The starting design is a helical minibinder of 91 residues, modelled against a SinR-like protein.

Target sequence: MSVYAITYDLKKPNQDYDDLNEKIKSLGAYSKRFDSFWLVDSSLSASEIRDKLKKEIDSDDSLLVIETKKHWASFNLAEGACKWLKSESRTF

Starting binder: SREESERMVRAVVAGGEQVTRYLQENARRVTDDGFQGVIQLMVLFADVGDLHVKQLEAAGSPAAADLRRQWERMMRDLTRAFIRAYAARHQ

Computed backbone of the complex, before any changes:
């Protein structure tokens, strides 16, 4: 079982994407973080997930499925935020 | 407070725009650990932005609609930049 980040860029935003959403939900425990950005816990490989989801999108659409590092994801969220706040980007 | 939430959304938008520029400028040089870090920032920006935009909407802030549009556009642009950088790095 691995946690995957699933993200996509759909060219036709007015189409009904219920089939894509239901297919993503069928992969395992899921959490939609934003439109076109999900985290899913699945026993499938990244390529198996990509192949299943490609059926629900057009050939012009972009799809990315990436296995996340379990310890990195849970451990570095607060650290990433700290590094960001210490960066040279203090325009706010 | 409302002012704090406005600052948080603006910070998230600015941060996301900076990561977007980083991805666009460094696509072929981003490491596997770098992509993992961007995923974590995307989660952070999505969660913090959603929380504070919703707080502004509930408070009736006149800035809420514009900040939601800025945050959503940033998330879309960042997601697109991520996909493109990943493809460029792994081709």
């Amino acid at each position: 079982m691995s946690v995957y980040a699933i993200t996509y860029d759909l060219k036709k935003p007015n189409q009904d994407y219920d089939d894509l959403n239901e297919k993503i939900k069928s992969l395992g425990a899921y959490s939609k973080r934003f439109d076109s950005f999900w985290l899913v816990d699945s026993s499938l490989s990244a390529s198996e997930i990509r192949d299943k989801l490609k059926k629900e999108i057009d050939s012009d659409d972009s799809l990315l499925v990436i296995e996340t590092k379990k310890h990195w994801a849970s451990f570095n969220l607060a650290e990433g935020a700290c590094k960001w706040l210490k960066s040279e980007s203090r325009t706010f | 407070s409302r002012e704090e939430s406005e600052r948080m959304v603006r910070a998230v938008v600015a941060g996301g725009e900076q990561v977007t520029r980083y991805l666009q400028e460094n696509a072929r040089r981003v490491t596997d650990d770098g992509f993992q870090g961007v995923i974590q920032l995307m989660v952070l920006f999505a969660d913090v932005g959603d929380l504070h935009v919703k707080q502004l909407e509930a408070a009736g802030s006149p800035a809420a609609a514009d900040l939601r549009r800025q945050w959503e556009r940033m998330m879309r642009d960042l997601t697109r930049a991520f996909i493109r950088a990943y493809a460029a790095r792994h081709q």

The binder's second helix lays I39, M42 and V43 against a largely nonpolar patch that includes target F37 and I66, while binder D33 and D47 form salt bridges with target K69 and R33. The third helix covers target F34 and the strand residues T7, L64 and I66. All structures and binding outcomes here are computed, and none has been checked by experiment.

## Step 1: positions 40 and 46

The binder's second helix takes two replacements, Q to L at position 40 and A to S at position 46. The original residues rest against target W72 and R33, respectively. Per the model, the pair probably leaves recognition intact. Both contacts persist, and S46 adds a hydrogen bond to target R33. The binder also shifts, trading contacts elsewhere, which may offset any gain. The parent sequence is kept.

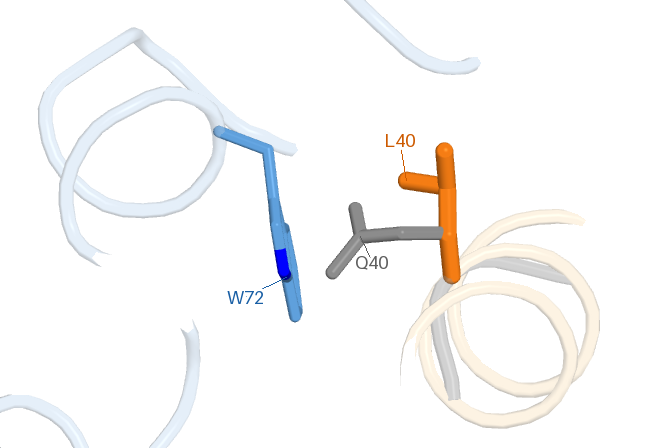
Q to L at position 40 beside target W72, with the old binder laid onto the new pose; in close-ups the old side chain is gray, the new one orange and target residues blue. These views use one predicted model apiece and draw its polar contacts as dashes; only those that persist from model to model count as bonds in the text.

## Step 2: position 47

D to F at position 47 replaces the binder's salt-bridge partner for target R33. Predicted affinity declines. The ring only grazes the arginine and the binder moves, suggesting that bulk cannot substitute for a complementary charge. D47 stays.

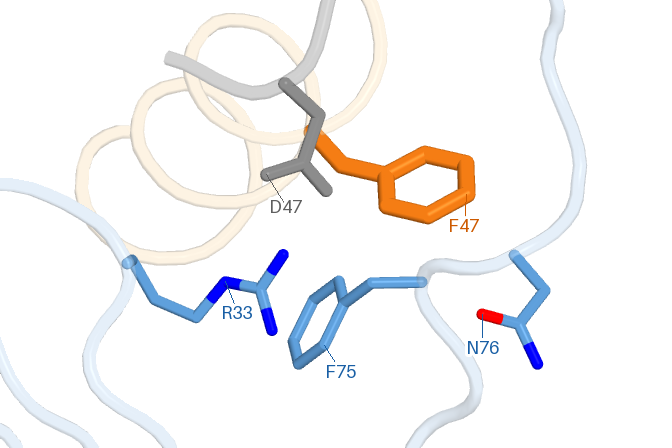
D to F at position 47, with target R33, F75 and N76.

## Step 3: positions 72 and 83

The third helix receives E to M at position 72 and I to F at position 83. Binder E72 lies against target F34, and I83 against target T7, Y8 and L64. Per the model, the pair probably lowers affinity sharply. No reliable placement of the binder emerges, so contacts cannot explain the loss or assign it to either replacement. Neither is kept.

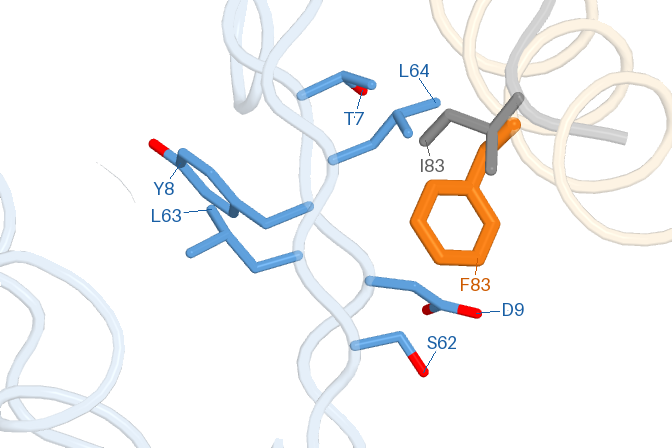
I to F at position 83, with target T7, Y8, D9 and S62 to L64.

## Step 4: positions 15 and 37

Next come G to L at position 15 and G to I at position 37. Binder G15 just brushes target W84, and G37 has no consistent partner. Set against the parent sequence, the variant is predicted to be an equivalent binder. L15 finds no lasting contact, whereas I37 meets target W72, A81 and W84 as the binder resettles. The added nonpolar contact brings no evident benefit, and both glycines remain.

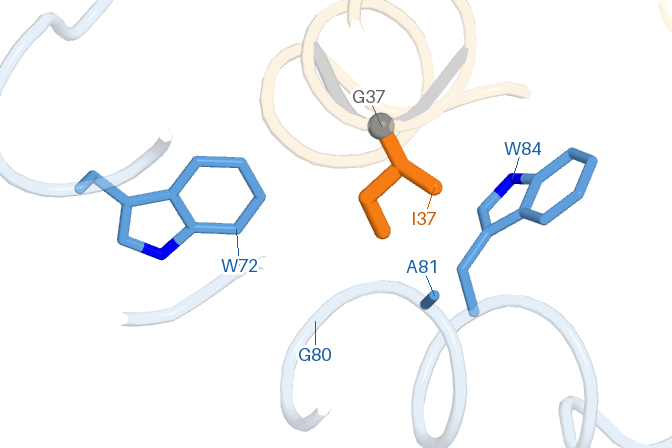
G to I at position 37, with target W72, G80, A81 and W84 and the old binder laid onto the new pose.

## Step 5: position 40

Q to L at position 40 is now made alone, where the glutamine leans on target W72. The variant is expected to equal the parent sequence in binding. Leucine reaches target L77 as well as W72, while binder I39 loses target T68. Either side chain seems able to cover the tryptophan, and Q40 is retained.

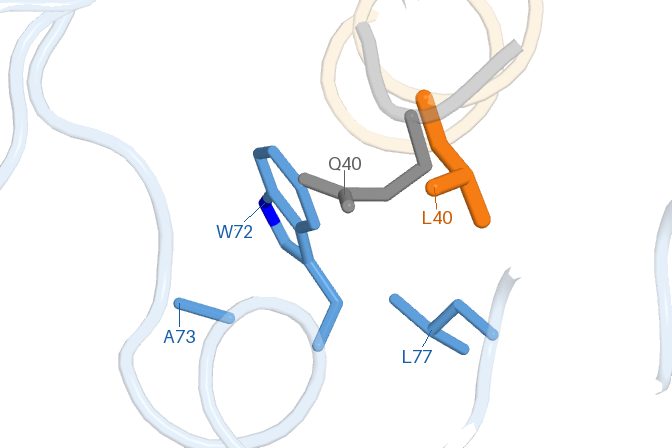
Q to L at position 40, with target W72, A73 and L77.

## Step 6: positions 11 and 82

This step pairs A to R at position 11 with F to H at position 82. Binder A11 touches target F92, and F82 sits against target T7, L64 and I66. Per the model, the pair probably enhances recognition greatly. R11 meets target L85, H82 keeps target L64, and binder T79 and R80 settle against target T7 and D9. A smaller ring may let the third helix seat better, though this step cannot separate the replacements. Both enter the parent sequence.

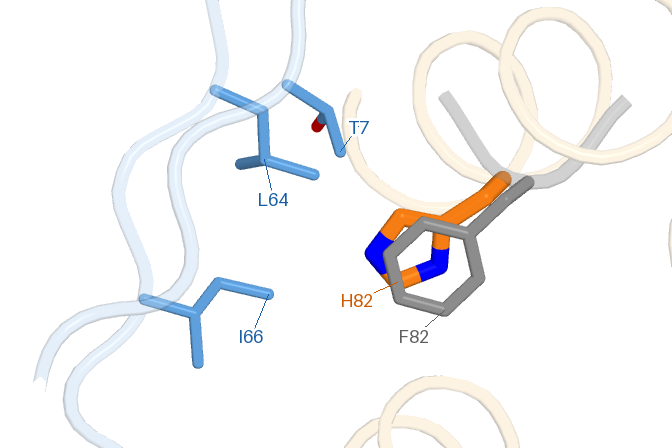
F to H at position 82, with target T7, L64 and I66.

## Step 7: position 45

F to I at position 45 exchanges a binder ring that now lies against target W84. Predicted affinity falls. Isoleucine hardly reaches the tryptophan, so the length and broad face of phenylalanine probably matter. F45 is preserved.

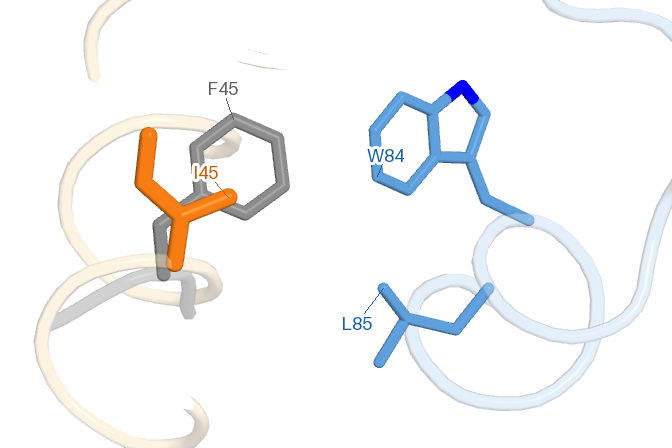
F to I at position 45, with target W84 and L85.

## Step 8: position 79

T to I at position 79 alters a third-helix residue touching target T7. Per the model, this probably boosts affinity. I79 holds the same partner, while binder Q40 gains target L77 and H82 eases away from target L64. Isoleucine keeps threonine's branching but exchanges the hydroxyl for hydrocarbon, which plausibly suits a covered position. It joins the parent sequence.

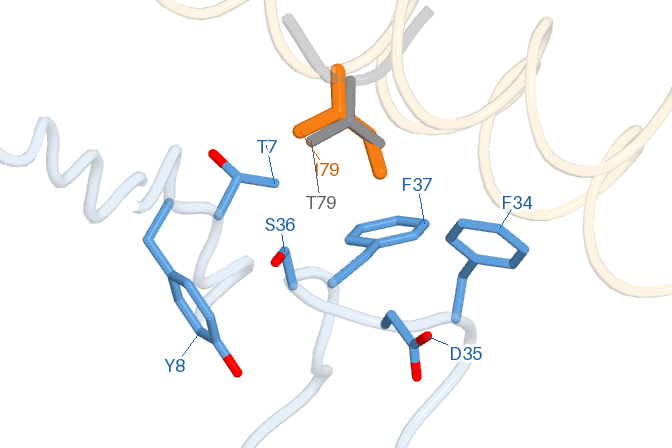
T to I at position 79, with target T7, Y8 and F34 to F37.

## Step 9: position 44

L to S at position 44 shortens a binder side chain that contacts target A81. The variant is predicted to bind about as well as the parent sequence. Serine all but loses the contact, implying that it contributes little. The leucine stays.

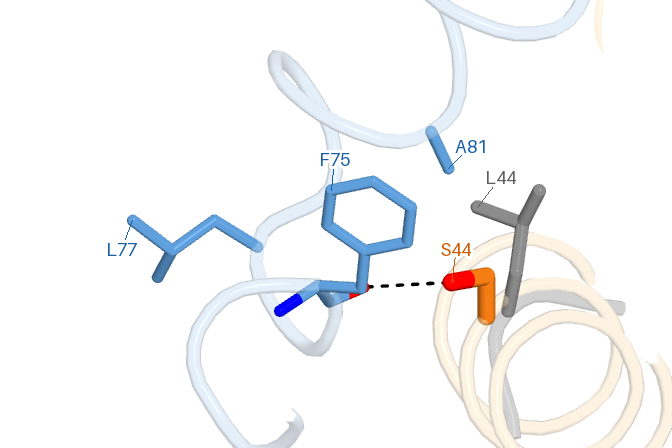
L to S at position 44, with target F75, L77 and A81.

## Step 10: positions 40 and 82

Q to F at position 40 accompanies H to F at position 82. Binder Q40 touches target W72 and L77, while H82 only skims target T7, L64 and I66. The variant is expected to fall short of the parent sequence in binding. Yet contact grows: F40 adds target A81, and F82 presses against target L64 and I66. The contacts do not explain the decline, which could stem from either ring. Both are discarded.

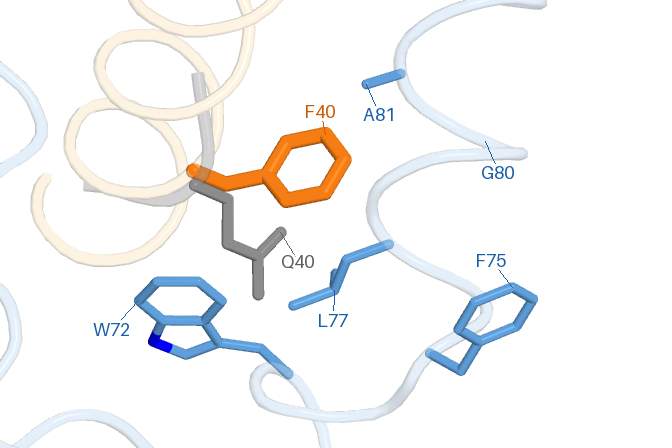
Q to F at position 40, with target W72, F75, L77, G80 and A81.

## Step 11: position 15

G to D at position 15 puts a charge where the binder faintly touches target W84. Per the model, recognition is probably unchanged. Aspartate now rests against the tryptophan but forms no salt bridge, and the site appears peripheral. The parent sequence stands.

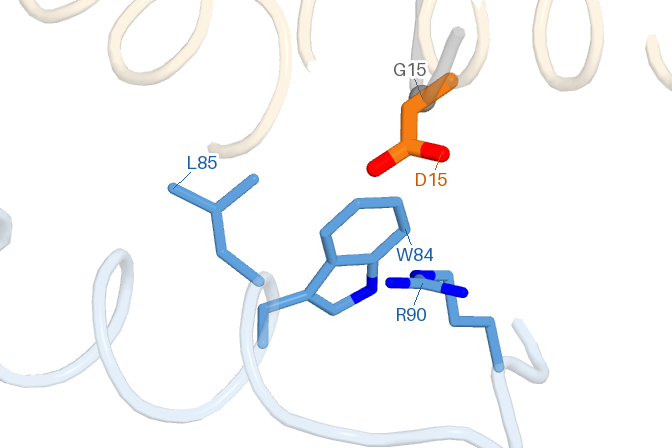
G to D at position 15, with target W84, L85 and R90.

## Step 12: position 42

M to W at position 42 enlarges the binder residue lying against target F37. Predicted affinity drops steeply. The tryptophan touches target T7 as well as F37, but its rigid rings probably crowd a space to which flexible methionine can conform. M42 remains.

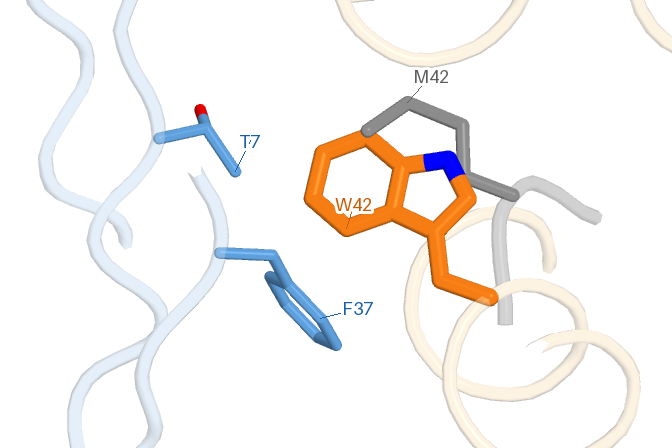
M to W at position 42, with target T7 and F37.

## Step 13: position 14

A to G at position 14 trims a first-helix residue with no regular target partner. Per the model, this probably does not alter affinity. Glycine makes no persistent contact either, as befits a site outside the interface. Alanine is kept.

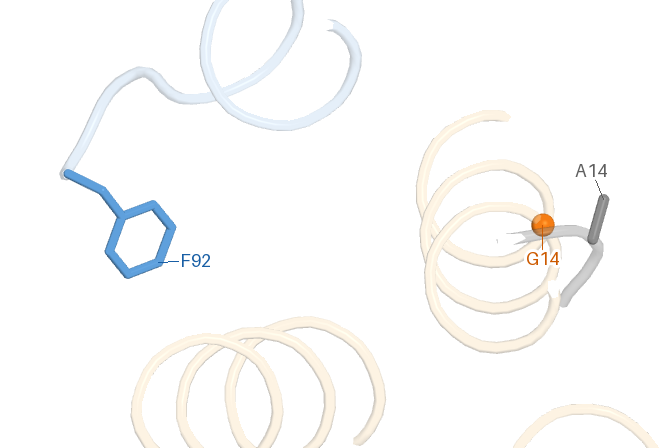
A to G at position 14, with target F92.

## Step 14: position 11

R to A at position 11 restores the starting residue, removing a binder charge that now sits near the like-charged target R90. The variant is predicted to be an equivalent binder. Alanine makes no sustained contact. Since arginine appears dispensable here, the gain in step 6 probably comes mainly from H82. R11 nonetheless stays in the parent sequence.

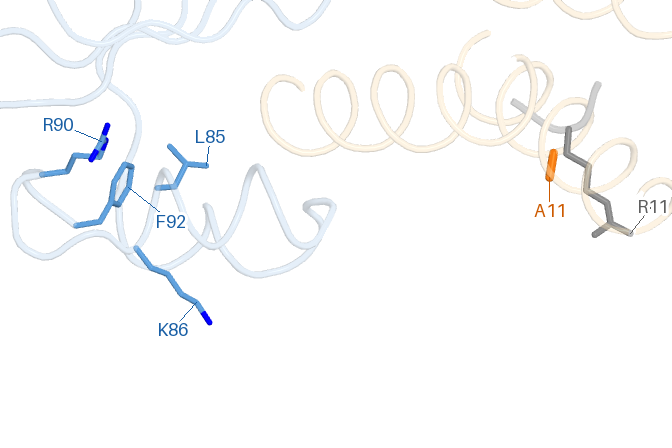
R to A at position 11, with target L85, K86, R90 and F92.

## Step 15: positions 15 and 86

G to E at position 15 is combined with Y to W at position 86. Binder G15 grazes target W84, and Y86 covers target L64 and I66. The variant is expected to match the parent sequence in binding. E15 reaches target L85, and W86 keeps the tyrosine's partners, so either ring apparently serves. Neither replacement is adopted.

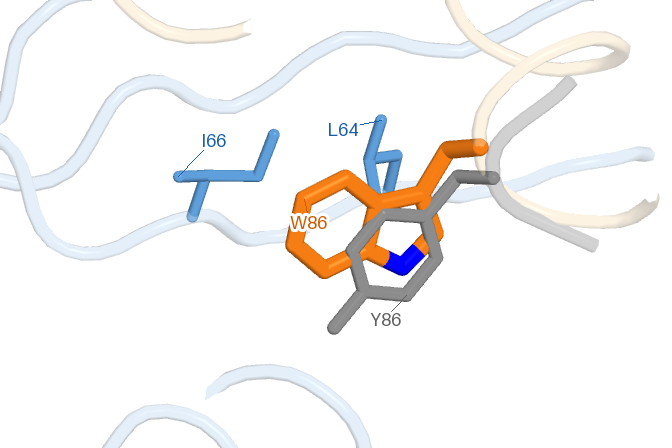
Y to W at position 86, with target L64 and I66.

## Step 16: positions 18 and 83

Q to L at position 18 is made with I to Y at position 83. Binder Q18 lightly touches target W84 and F92, while I83 nestles against target T7, Y8 and L64. Per the model, the pair probably impairs recognition severely. L18 has no stable partner, and Y83 leaves target T7 and Y8 for S62 and L63, keeping L64. Together with step 3, this suggests that a ring fits poorly at position 83, although neither step isolates it. Both replacements are dropped.

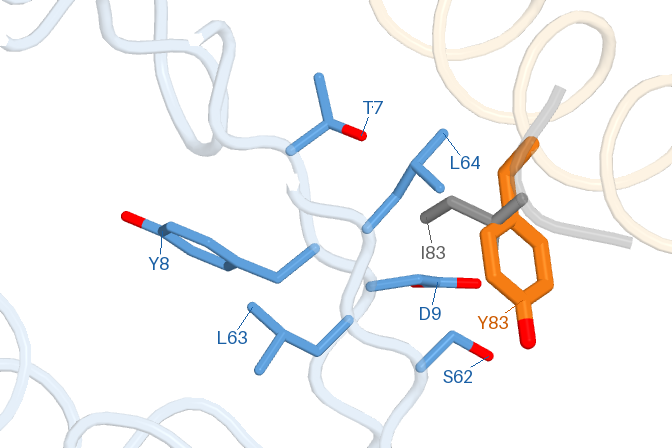
I to Y at position 83, with target T7, Y8, D9 and S62 to L64.

## What the target asks of a binder

The best design overall carries A to R at position 11, T to I at position 79 and F to H at position 82. It is predicted to bind far better than the start, with a confidently modelled interface.

Final binder: SREESERMVRRVVAGGEQVTRYLQENARRVTDDGFQGVIQLMVLFADVGDLHVKQLEAAGSPAAADLRRQWERMMRDLIRAHIRAYAARHQ

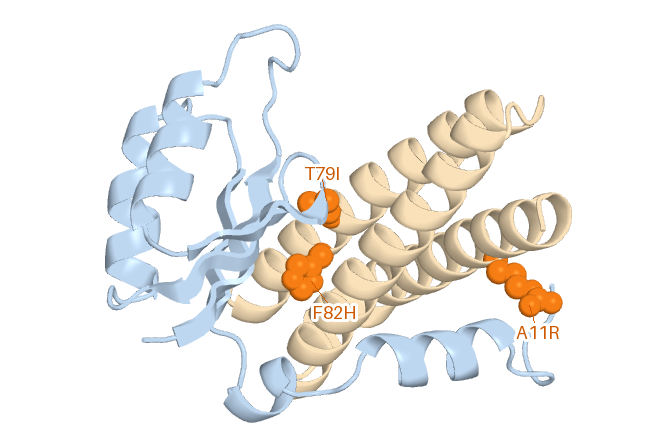
The final complex, with the target pale blue, the binder pale orange and side chains that differ from the start as orange spheres.

The binder's second and third helices carry the interface. In the second, the predictions favor flexible methionine at 42 against target F37, an aromatic ring at 45 against target W84, and an acid at 47 opposite target R33. In the third, they favor isoleucine at 79 and probably 83, both against target T7, with histidine apparently preferable to phenylalanine at 82. Binder D33, Q36, I39, V43 and R80 also make contacts, but their importance is untested.

Binder positions 11, 14, 15 and 44 tolerate the replacements tried, as do 40 with leucine and 86 with tryptophan. The predictions argue against losing the charge at 47 or the ring at 45, and against bulky aromatics at 42 and probably 83. Overall, they favor side chains sized to the available space over those that simply touch more of the target.